# Fitting a minibinder to a DinB-like protein

An aspartate on one of the target's helices is the most distinctive residue of this site: the starting binder offers it hydrogen bonds, yet also brings negatively charged glutamates close to it. The target is a DinB-like domain-containing protein from Chloroflexota, and the binder is a 63-residue minibinder. All structures and outcomes described here are a model's predictions, and none has been checked by experiment.

Target sequence: MSLTTRIQAIKDNLNQSQQYLNTILEQVDNRWETPVYSDGAAWNVRQLLIHLSVADKGMLGQIQRIVAGEEGVPEDFDLERYNRRSVEKRETMTVEEARAAIENAHQEILQWLDNIEDESVLDLEGRHGSLNIMTIEQILIIIGNHKRDHAKDIAKALNIE

Starting binder sequence: MTLQELLKEIQDLVILSYINYLGPGRAKVTLINKSGKEKEFYAKSSEDLTDEEIEDIISFVKE

Computed backbone of the complex, before any changes:
């Protein structure tokens, strides 16, 4: 049932992205407060992990609302402000706590995928936090790609291969 | 024109588009164009895009 080509491809991307992130994080070597981006207003490694700890769970919540027949986020949703405030509210969150939350969200998403009874749910559309209209399949792909992209940025900032 | 406005305008012209927020007012956009090519574009998410930024994204969309 969860072995369809579409669902398996999504799971492979999610698992590969999570594994890649973990491989990079094993090499951070205490540099959690190092800025990831050259712009001084941008997040450091710890703050980026805090962001990821909220983002994946948030996108799963988005998917669940679409399945429930909701349109997604409100038309006036401010994703930039939401992301900024999410990190600000959690300034004392440790790297260990953020990593655990990221892993828990990953397992929740995999469990949700394993419980799909009808693959056509992947074609349902709703308003993603970016305000773009997306299918559930696209949101799931973004979860994996978004995580991998941030992991690549960490690797670049810290000179990790 | 803001980054989000541009992405809304081009969303049907690409396979996938999404924003990675890098911190307050800073973003990276990833596009996968219809040719299957992937590219990243950095932008200030709190300001209008420059003409050059818009032209770079549109050019990539057409590749």
């Amino acid at each position: 049932m969860s072995l369809t080509t579409r669902i398996q491809a999504i799971k492979d991307n999610l698992n590969q992205s999570q594994q890649y992130l973990n491989t990079i994080l094993e090499q951070v070597d205490n540099r959690w407060e190092t800025p990831v981006y050259s712009d001084g207003a941008a997040w450091n490694v710890r703050q980026l992990l805090i962001h990821l700890s909220v983002a994946d769970k948030g996108m799963l919540g988005q998917i669940q609302r679409i399945v429930a027949g909701e349109e997604g986020v409100p038309e006036d949703f401010d994703l930039e402000r939401y992301n900024r405030r999410s990190v600000e509210k959690r300034e004392t969150m440790t790297v260990e706590e953020a990593r655990a939350a990221i892993e828990n969200a990953h397992q929740e998403i995999l469990q949700w995928l394993d419980n799909i009874e009808d693959e056509s749910v992947l074609d349902l559309e709703g308003r993603h936090g970016s305000l773009n209209i997306m299918t559930i399949e696209q949101i799931l792909i973004i979860i994996g790609n978004h995580k991998r992209d941030h992991a690549k940025d960490i690797a670049k900032a810290l000179n990790i291969e | 024109m803001t980054l989000q406005e541009l992405l809304k305008e081009i969303q049907d012209l690409v396979i996938l588009s999404y924003i990675n927020y890098l911190g307050p007012g800073r973003a990276k956009v990833t596009l996968i164009n219809k040719s299957g090519k992937e590219k990243e574009f950095y932008a200030k998410s709190s300001e209008d895009l420059t003409d050059e930024e818009i032209e770079d994204i549109i050019s990539f969309v057409k590749e």

The aspartate is target D149. The binder's first strand lays L16, Y18 and N20 along the helix that carries it, then pairs the backbone of L22 with that of target W43. Binder G23 leads into a turn at P24 and G25, after which R26 forms a salt bridge with target D39. From the binder's first helix, Q4 and Q11 reach target S130 and N132.

Every mutation is in the binder. Each mutant is made from, and compared with, the parent sequence, meaning the best design so far.

## The turn and the first helix

G23H/R26D is far less likely to bind, by the model, than the starting sequence. In the parent, G23 lies lightly against target A41, A42 and W43, and R26 pairs with target D39. The mutant cannot be placed on the target with confidence. Histidine may crowd the target loop, and aspartate may repel target D39, but the two effects cannot be separated.

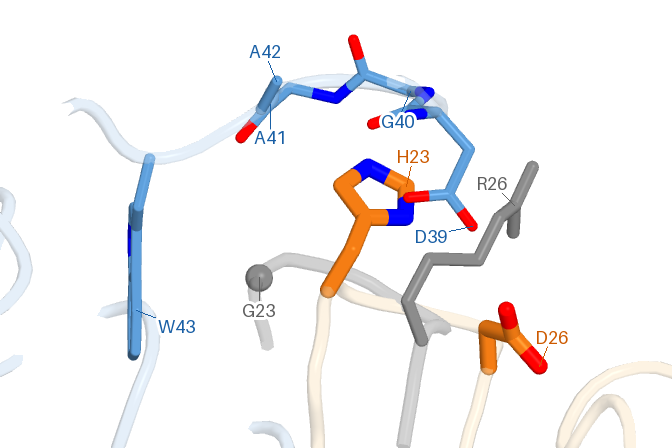
G23H/R26D beside target D39, G40, A41, A42 and W43, with old side chains in gray, new ones in orange and target residues in blue. Dashes in these pictures mark polar contacts in a single prediction; the text goes by what most predictions agree on, which may be fewer bonds.

L7N is predicted to improve binding and becomes the parent sequence. The leucine only grazes target N132, and the asparagine only grazes target S130 and N132. Elsewhere, binder Q4 gains a hydrogen bond to the backbone of target F77, while binder N20 and T30 lose theirs to target D149. A small polar residue may suit this lightly buried position, though the mixed contact changes offer no clear explanation.

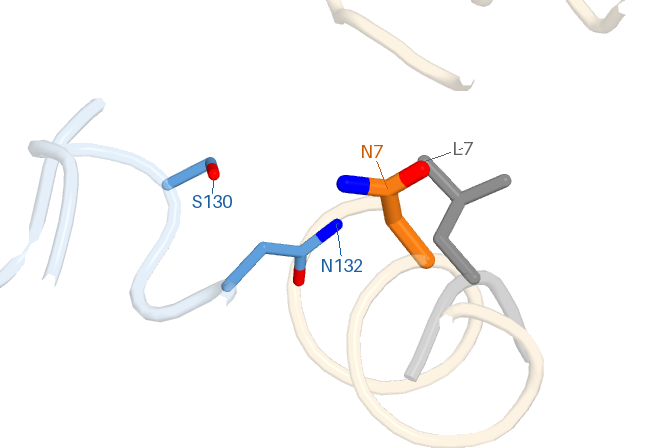
L7N with target S130 and N132.

Q4N/R26K underperforms badly in silico. The parent's Q4 hydrogen-bonds to the backbone of target F77 and L79 and rests against target S130 and L131, while R26 holds target D39. No reliable binding arrangement emerges for the mutant. Both mutations conserve the general chemistry but shorten the side chain, so lost reach at either position is a possible cause.

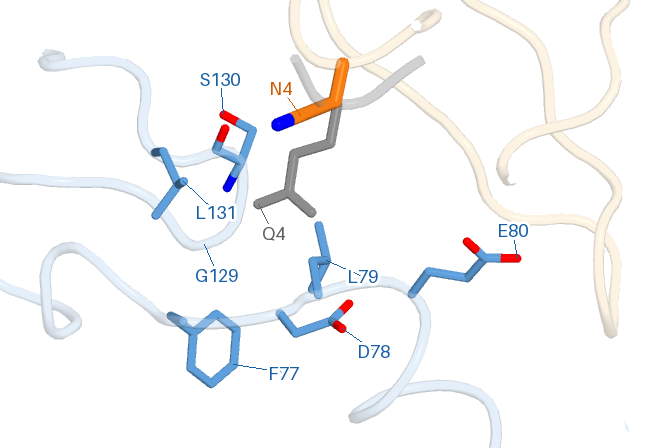
Q4N among target F77 to E80 and G129 to L131.

T30V/S35K is predicted to bind much more tightly, and both mutations join L7N in the parent sequence. Position 30 only brushes target D149 as either threonine or valine, and position 35 has no lasting target contact before or after. The gains lie elsewhere: binder L16 returns to target Q138, binder N20 recovers its hydrogen bond to target D149, and binder E38 forms a salt bridge with target R148. Some contacts of binder Q4 and N20 are lost. Valine favors strands and may steady the binder's sheet, but neither mutation can be credited alone.

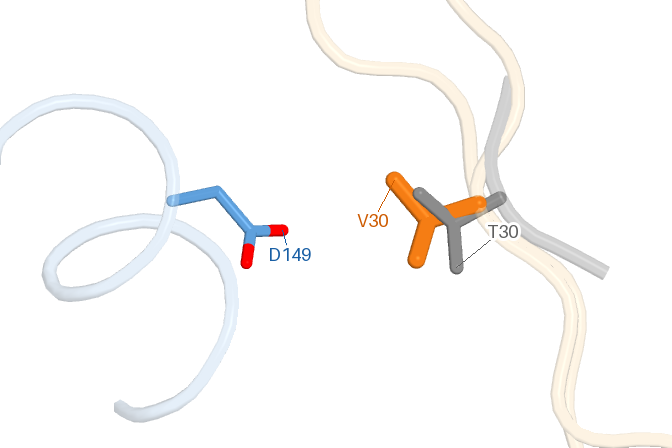
T30V next to target D149.

## Around the target's tryptophan loop

Y18H/G23Y is predicted to impair binding severely. In the parent, Y18 lies against target I142, N145 and D149 and hydrogen-bonds to the aspartate, while G23 skims the loop bearing target W43. The model finds no dependable placement for the mutant. A smaller ring on the target helix, a bulky one beside the loop, or both could be responsible.

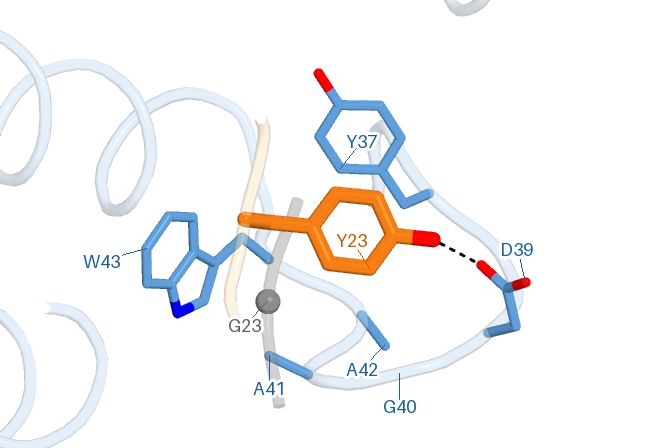
G23Y with target Y37 and the loop from D39 to W43.

With G23F/R26H, binding is again far less likely, by the model. The parent's light glycine contacts and its salt bridge to target D39 have no counterparts to inspect, because the mutant's position on the target is uncertain. Phenylalanine may not fit where glycine does, and histidine, shorter than arginine and mostly neutral, is probably a poorer partner for an aspartate.

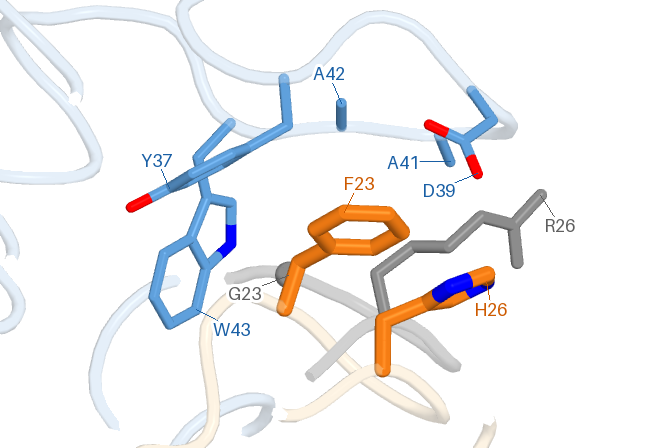
G23F/R26H near target Y37, D39, A41, A42 and W43.

R26Q/E40D is predicted to weaken binding. Q26 gives up the salt bridge and makes only glancing contact with target Y37, D39, G40 and A42. Binder D40, like the glutamate before it, keeps a negative charge near target D149. Binder K28 gains a salt bridge to that aspartate, but binder Y18 loses its hydrogen bond there. The missing arginine is a plausible cause, although it is not changed alone.

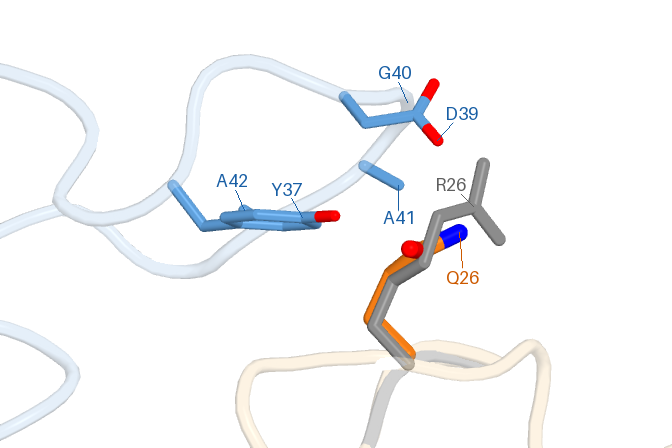
R26Q with target Y37 and D39 to A42.

P24F/Y42M underperforms the parent by a wide margin in silico. P24 sits against target W43 and R84; phenylalanine keeps R84 and makes a backbone hydrogen bond to target E80, but trades the tryptophan for target G40 and A41. Binder Y42 rests on target Y37, whereas methionine scarcely reaches target D39. The backbone bond between binder L22 and target W43 also disappears, which suggests that the double mutation shifts the turn.

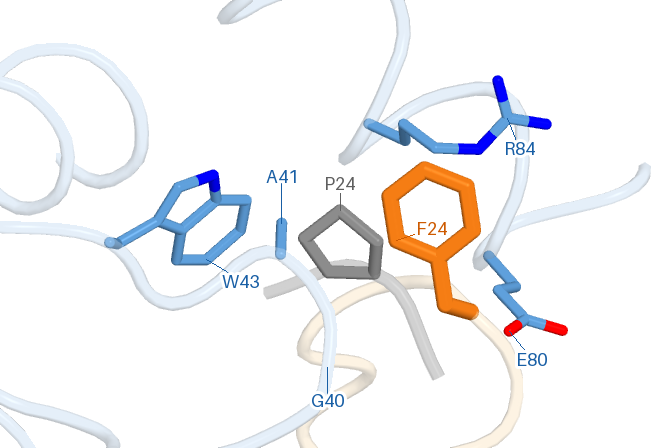
P24F among target G40, A41, W43, E80 and R84.

N20F/Y42W is predicted to bind much more weakly. N20 touches target H146 and hydrogen-bonds to target D149. Phenylalanine covers target H146, D149 and H150 but cannot supply that bond, while tryptophan at binder position 42 keeps the contact with target Y37. Binder L22 loses its backbone pairing, and binder E38 its salt bridge. Added aromatic surface appears to be a poor exchange for these polar links.

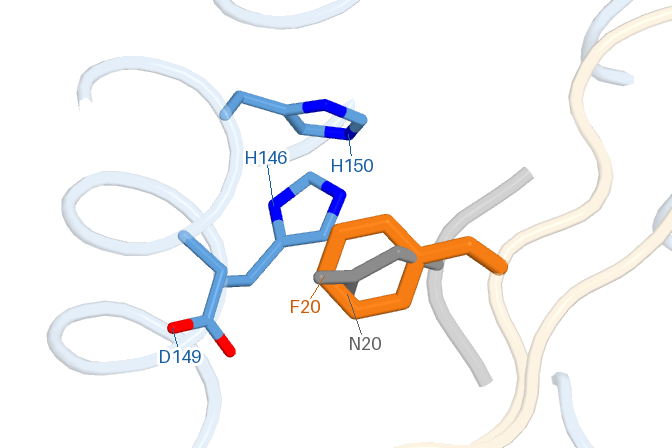
N20F with target H146, D149 and H150.

P24Y alone is predicted to weaken binding greatly. Tyrosine lies against target A41, A42 and W43 but lacks proline's contact with target R84. Next door, binder G25 loses its backbone hydrogen bond to target E80, and binder R26 no longer rests against target D39. Proline's compact, constrained ring may shape the turn so that it meets both the target loop and the helix carrying target E80 and R84.

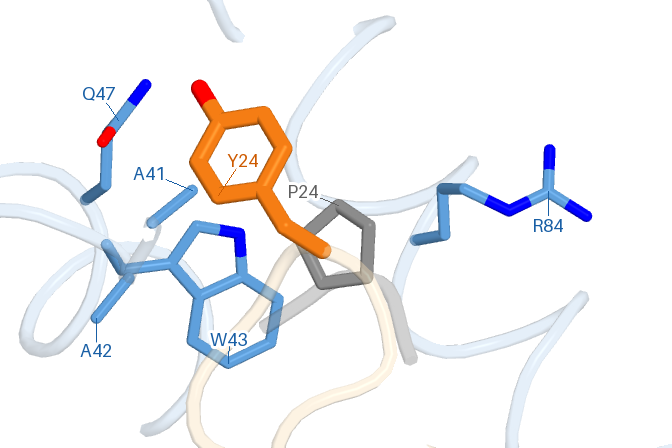
P24Y beside target A41, A42, W43, Q47 and R84.

## Along the binder's first helix and first strand

K8H performs about the same as the parent in silico and is not carried forward. Lysine hardly meets target N132, whereas histidine forms a hydrogen bond with it. A new bond at the rim of an interface may do little more than replace one with water.

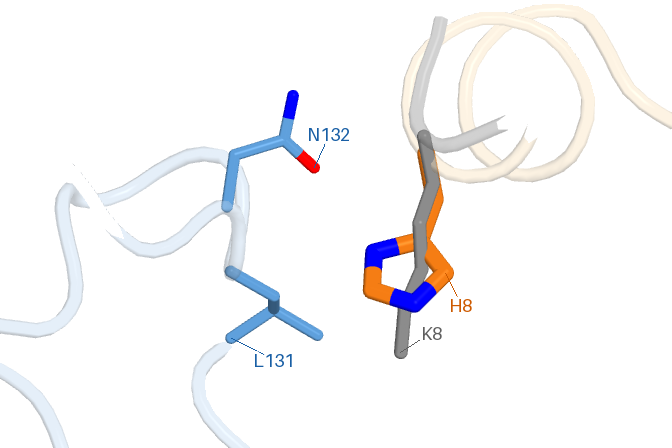
K8H next to target L131 and N132.

L16I/V30A is less likely to bind, by the model. Leucine contacts target Q138 and I142, and isoleucine shifts to target I141 and I142. Alanine, like valine, is only marginally in touch with target D149. Binder Q4 loses its bond to target S130, and binder N20 and R26 lose their packing against target H146 and D39. Altered branching at position 16 or alanine's lower preference for strands could each move the sheet.

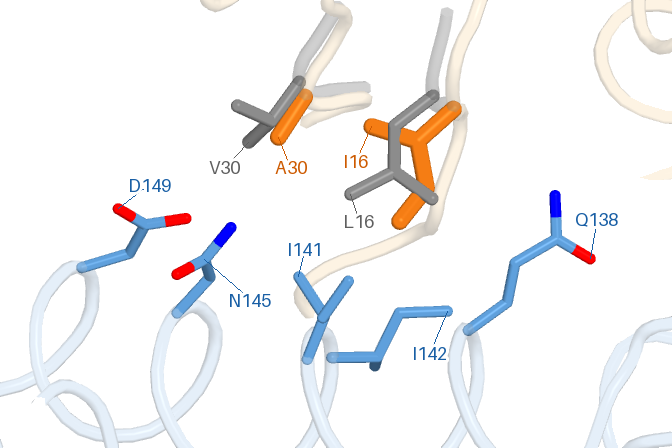
L16I/V30A with target Q138, I141, I142, N145 and D149.

L22N is predicted to impair binding. Asparagine keeps leucine's contact with target Y37 and the backbone pairing with target W43. It also reaches target V36 and adds hydrogen bonds to target Y37, H150 and D153, although binder E38 loses its salt bridge. The extra bonds may not repay the cost of stripping water from an amide, a cost that leucine avoids.

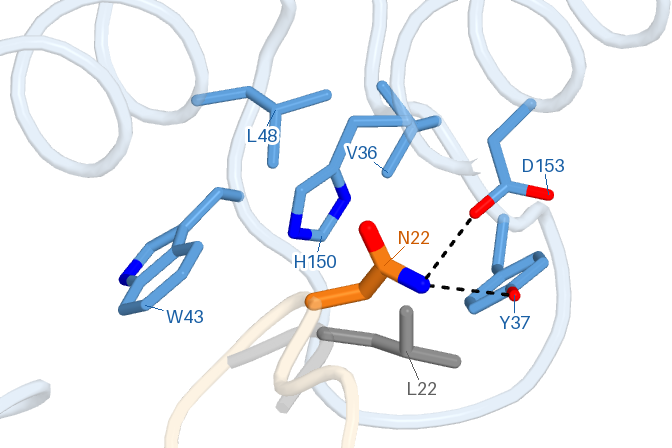
L22N among target V36, Y37, W43, L48, H150 and D153.

Q4F underperforms in silico. Glutamine hydrogen-bonds to the backbone of target S130, whereas phenylalanine can only lean on target L79 and S130. Farther away, binder Y18 loses its bond to target D149, and binder E38 its bridge to target R148. Position 4 seems to favor a side chain that is both polar and long enough to reach the target backbone, which would also fit Q4N/R26K.

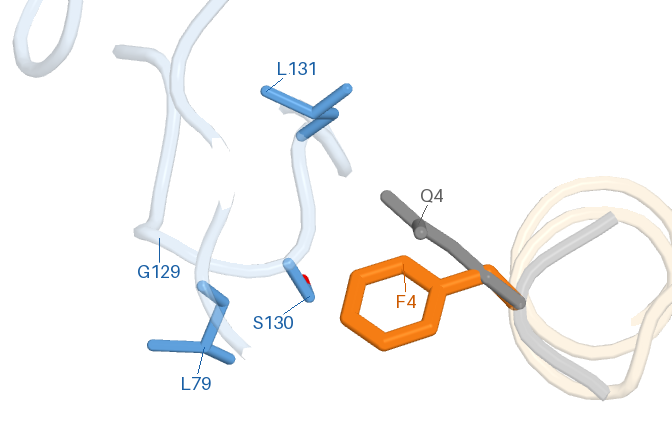
Q4F with target L79, G129, S130 and L131.

Q11Y/L22Y is predicted to bind far more weakly. Each tyrosine keeps the old contacts and extends them, binder Y11 from target N132 to M134, and binder Y22 from target Y37 to A42. However, binder L16 comes away from target Q138 and I142, and binder Y18 loses its hydrogen bond to target D149. One or both larger rings may lever the strand off the target helix.

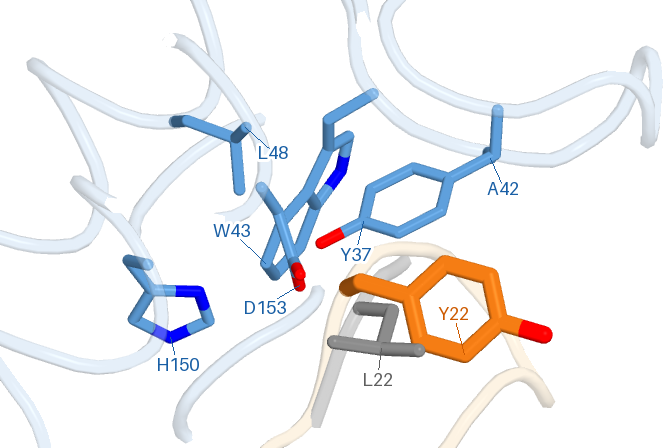
L22Y beside target Y37, A42, W43, L48, H150 and D153.

Y18H, now on its own, is predicted to weaken binding. Histidine still touches target I142 and hydrogen-bonds to target D149, but lacks tyrosine's packing against target N145 and D149. Its binder neighbors L16 and N20 also lose contacts along that helix. Tyrosine's size therefore seems to matter as well as its hydrogen bond. The setback is smaller than with Y18H/G23Y, suggesting that G23Y adds harm of its own.

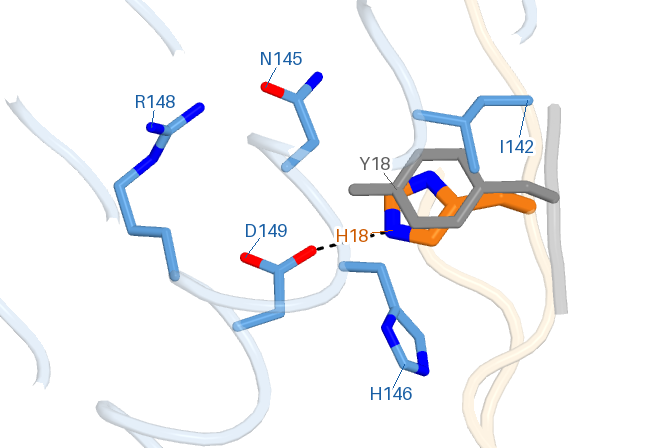
Y18H with target I142, N145, H146, R148 and D149.

N7K makes the design much less likely to bind, by the model. Asparagine grazes target N132, and lysine makes similarly faint contact with target S130, N132 and M134. Nearby, binder Q4 loses its bond to the backbone of target S130. Asparagine has now fared better than both leucine and lysine, consistent with a preference for a short polar residue, but the contacts do not explain so large an effect.

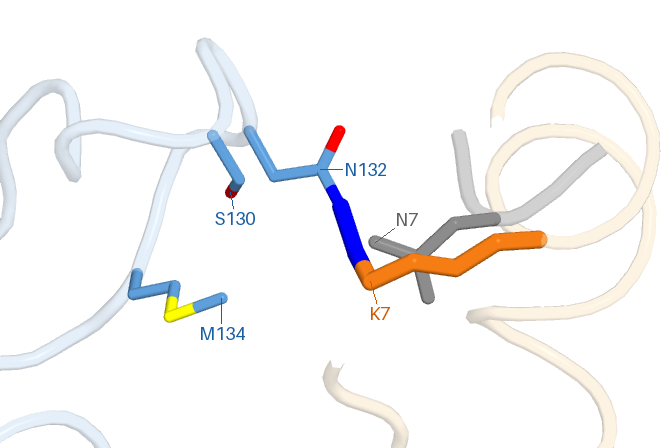
N7K near target S130, N132 and M134.

## The backbone of the turn

G23D is predicted to impair binding sharply. Aspartate, like glycine, only skims target A41, A42 and W43. Yet the adjacent binder L22 loses its backbone pairing with target W43, and binder N20 and S45 lose their hydrogen bonds to target D149 and E80, respectively. Histidine, tyrosine and phenylalanine at position 23 also accompany large losses, so the likeliest shared explanation is a need for glycine's small size or backbone freedom.

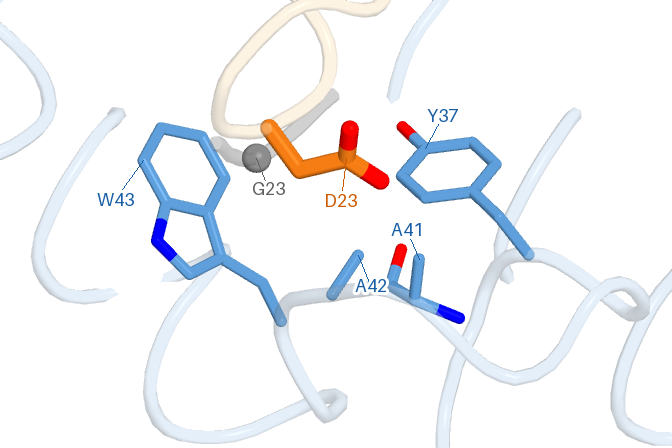
G23D with target Y37, A41, A42 and W43.

P24V underperforms the parent sequence in silico. Valine keeps the contact with target R84 and, having the backbone NH that proline lacks, can form a backbone hydrogen bond with target A41. It gives up proline's packing against target W43, however. Valine does less harm than tyrosine, which fits a turn that prefers a compact residue and benefits from proline's rigidity.

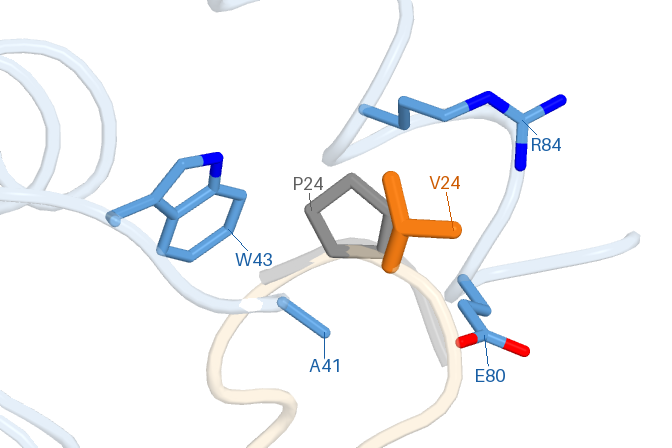
P24V among target A41, W43, E80 and R84.

## The interface as a whole

The best design is L7N/T30V/S35K. It is predicted to bind much more tightly than the starting sequence, and its interface is modelled with confidence.

Final binder sequence: MTLQELNKEIQDLVILSYINYLGPGRAKVVLINKKGKEKEFYAKSSEDLTDEEIEDIISFVKE

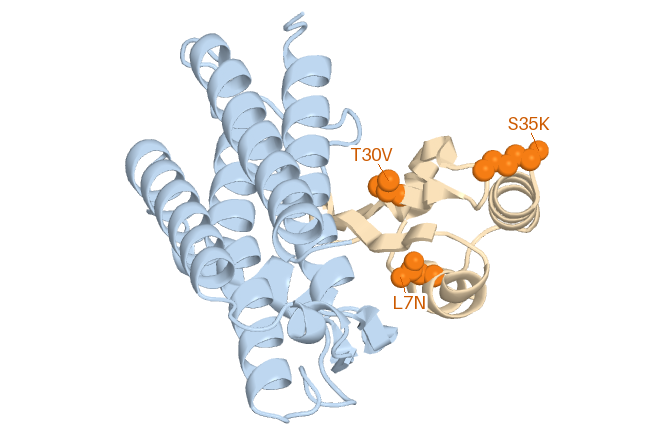
The whole final complex, with the target in pale blue, the binder in pale orange and the L7N/T30V/S35K side chains as orange spheres.

The predictions favor a binder whose first strand lies closely along the helix bearing target D149. A full-sized tyrosine at binder position 18 supplies both packing and a hydrogen bond to that aspartate. Hydrophobic L16 and hydrogen-bonding N20 flank it, although the evidence for these two comes only from double mutants. At binder position 22, leucine is favored against target Y37, with its backbone paired to target W43.

In the binder's turn, the predictions favor glycine at 23 and proline at 24. Arginine at 26, facing target D39, also looks worth keeping, though it is never changed alone. On the binder's helix, they favor glutamine at 4 to reach the target backbone and a short, neutral asparagine at 7, while position 8 accepts lysine or histidine. Binder V30 and K35 are favored as a pair, despite having little direct contact with the target.

The changes to avoid, by the model, are a side chain at position 23, new aromatic bulk in or beside the turn, and lysine at position 7. A new local contact is not enough reason to keep a mutation, especially when the existing links to target W43, R148 or D149 are lost along with it.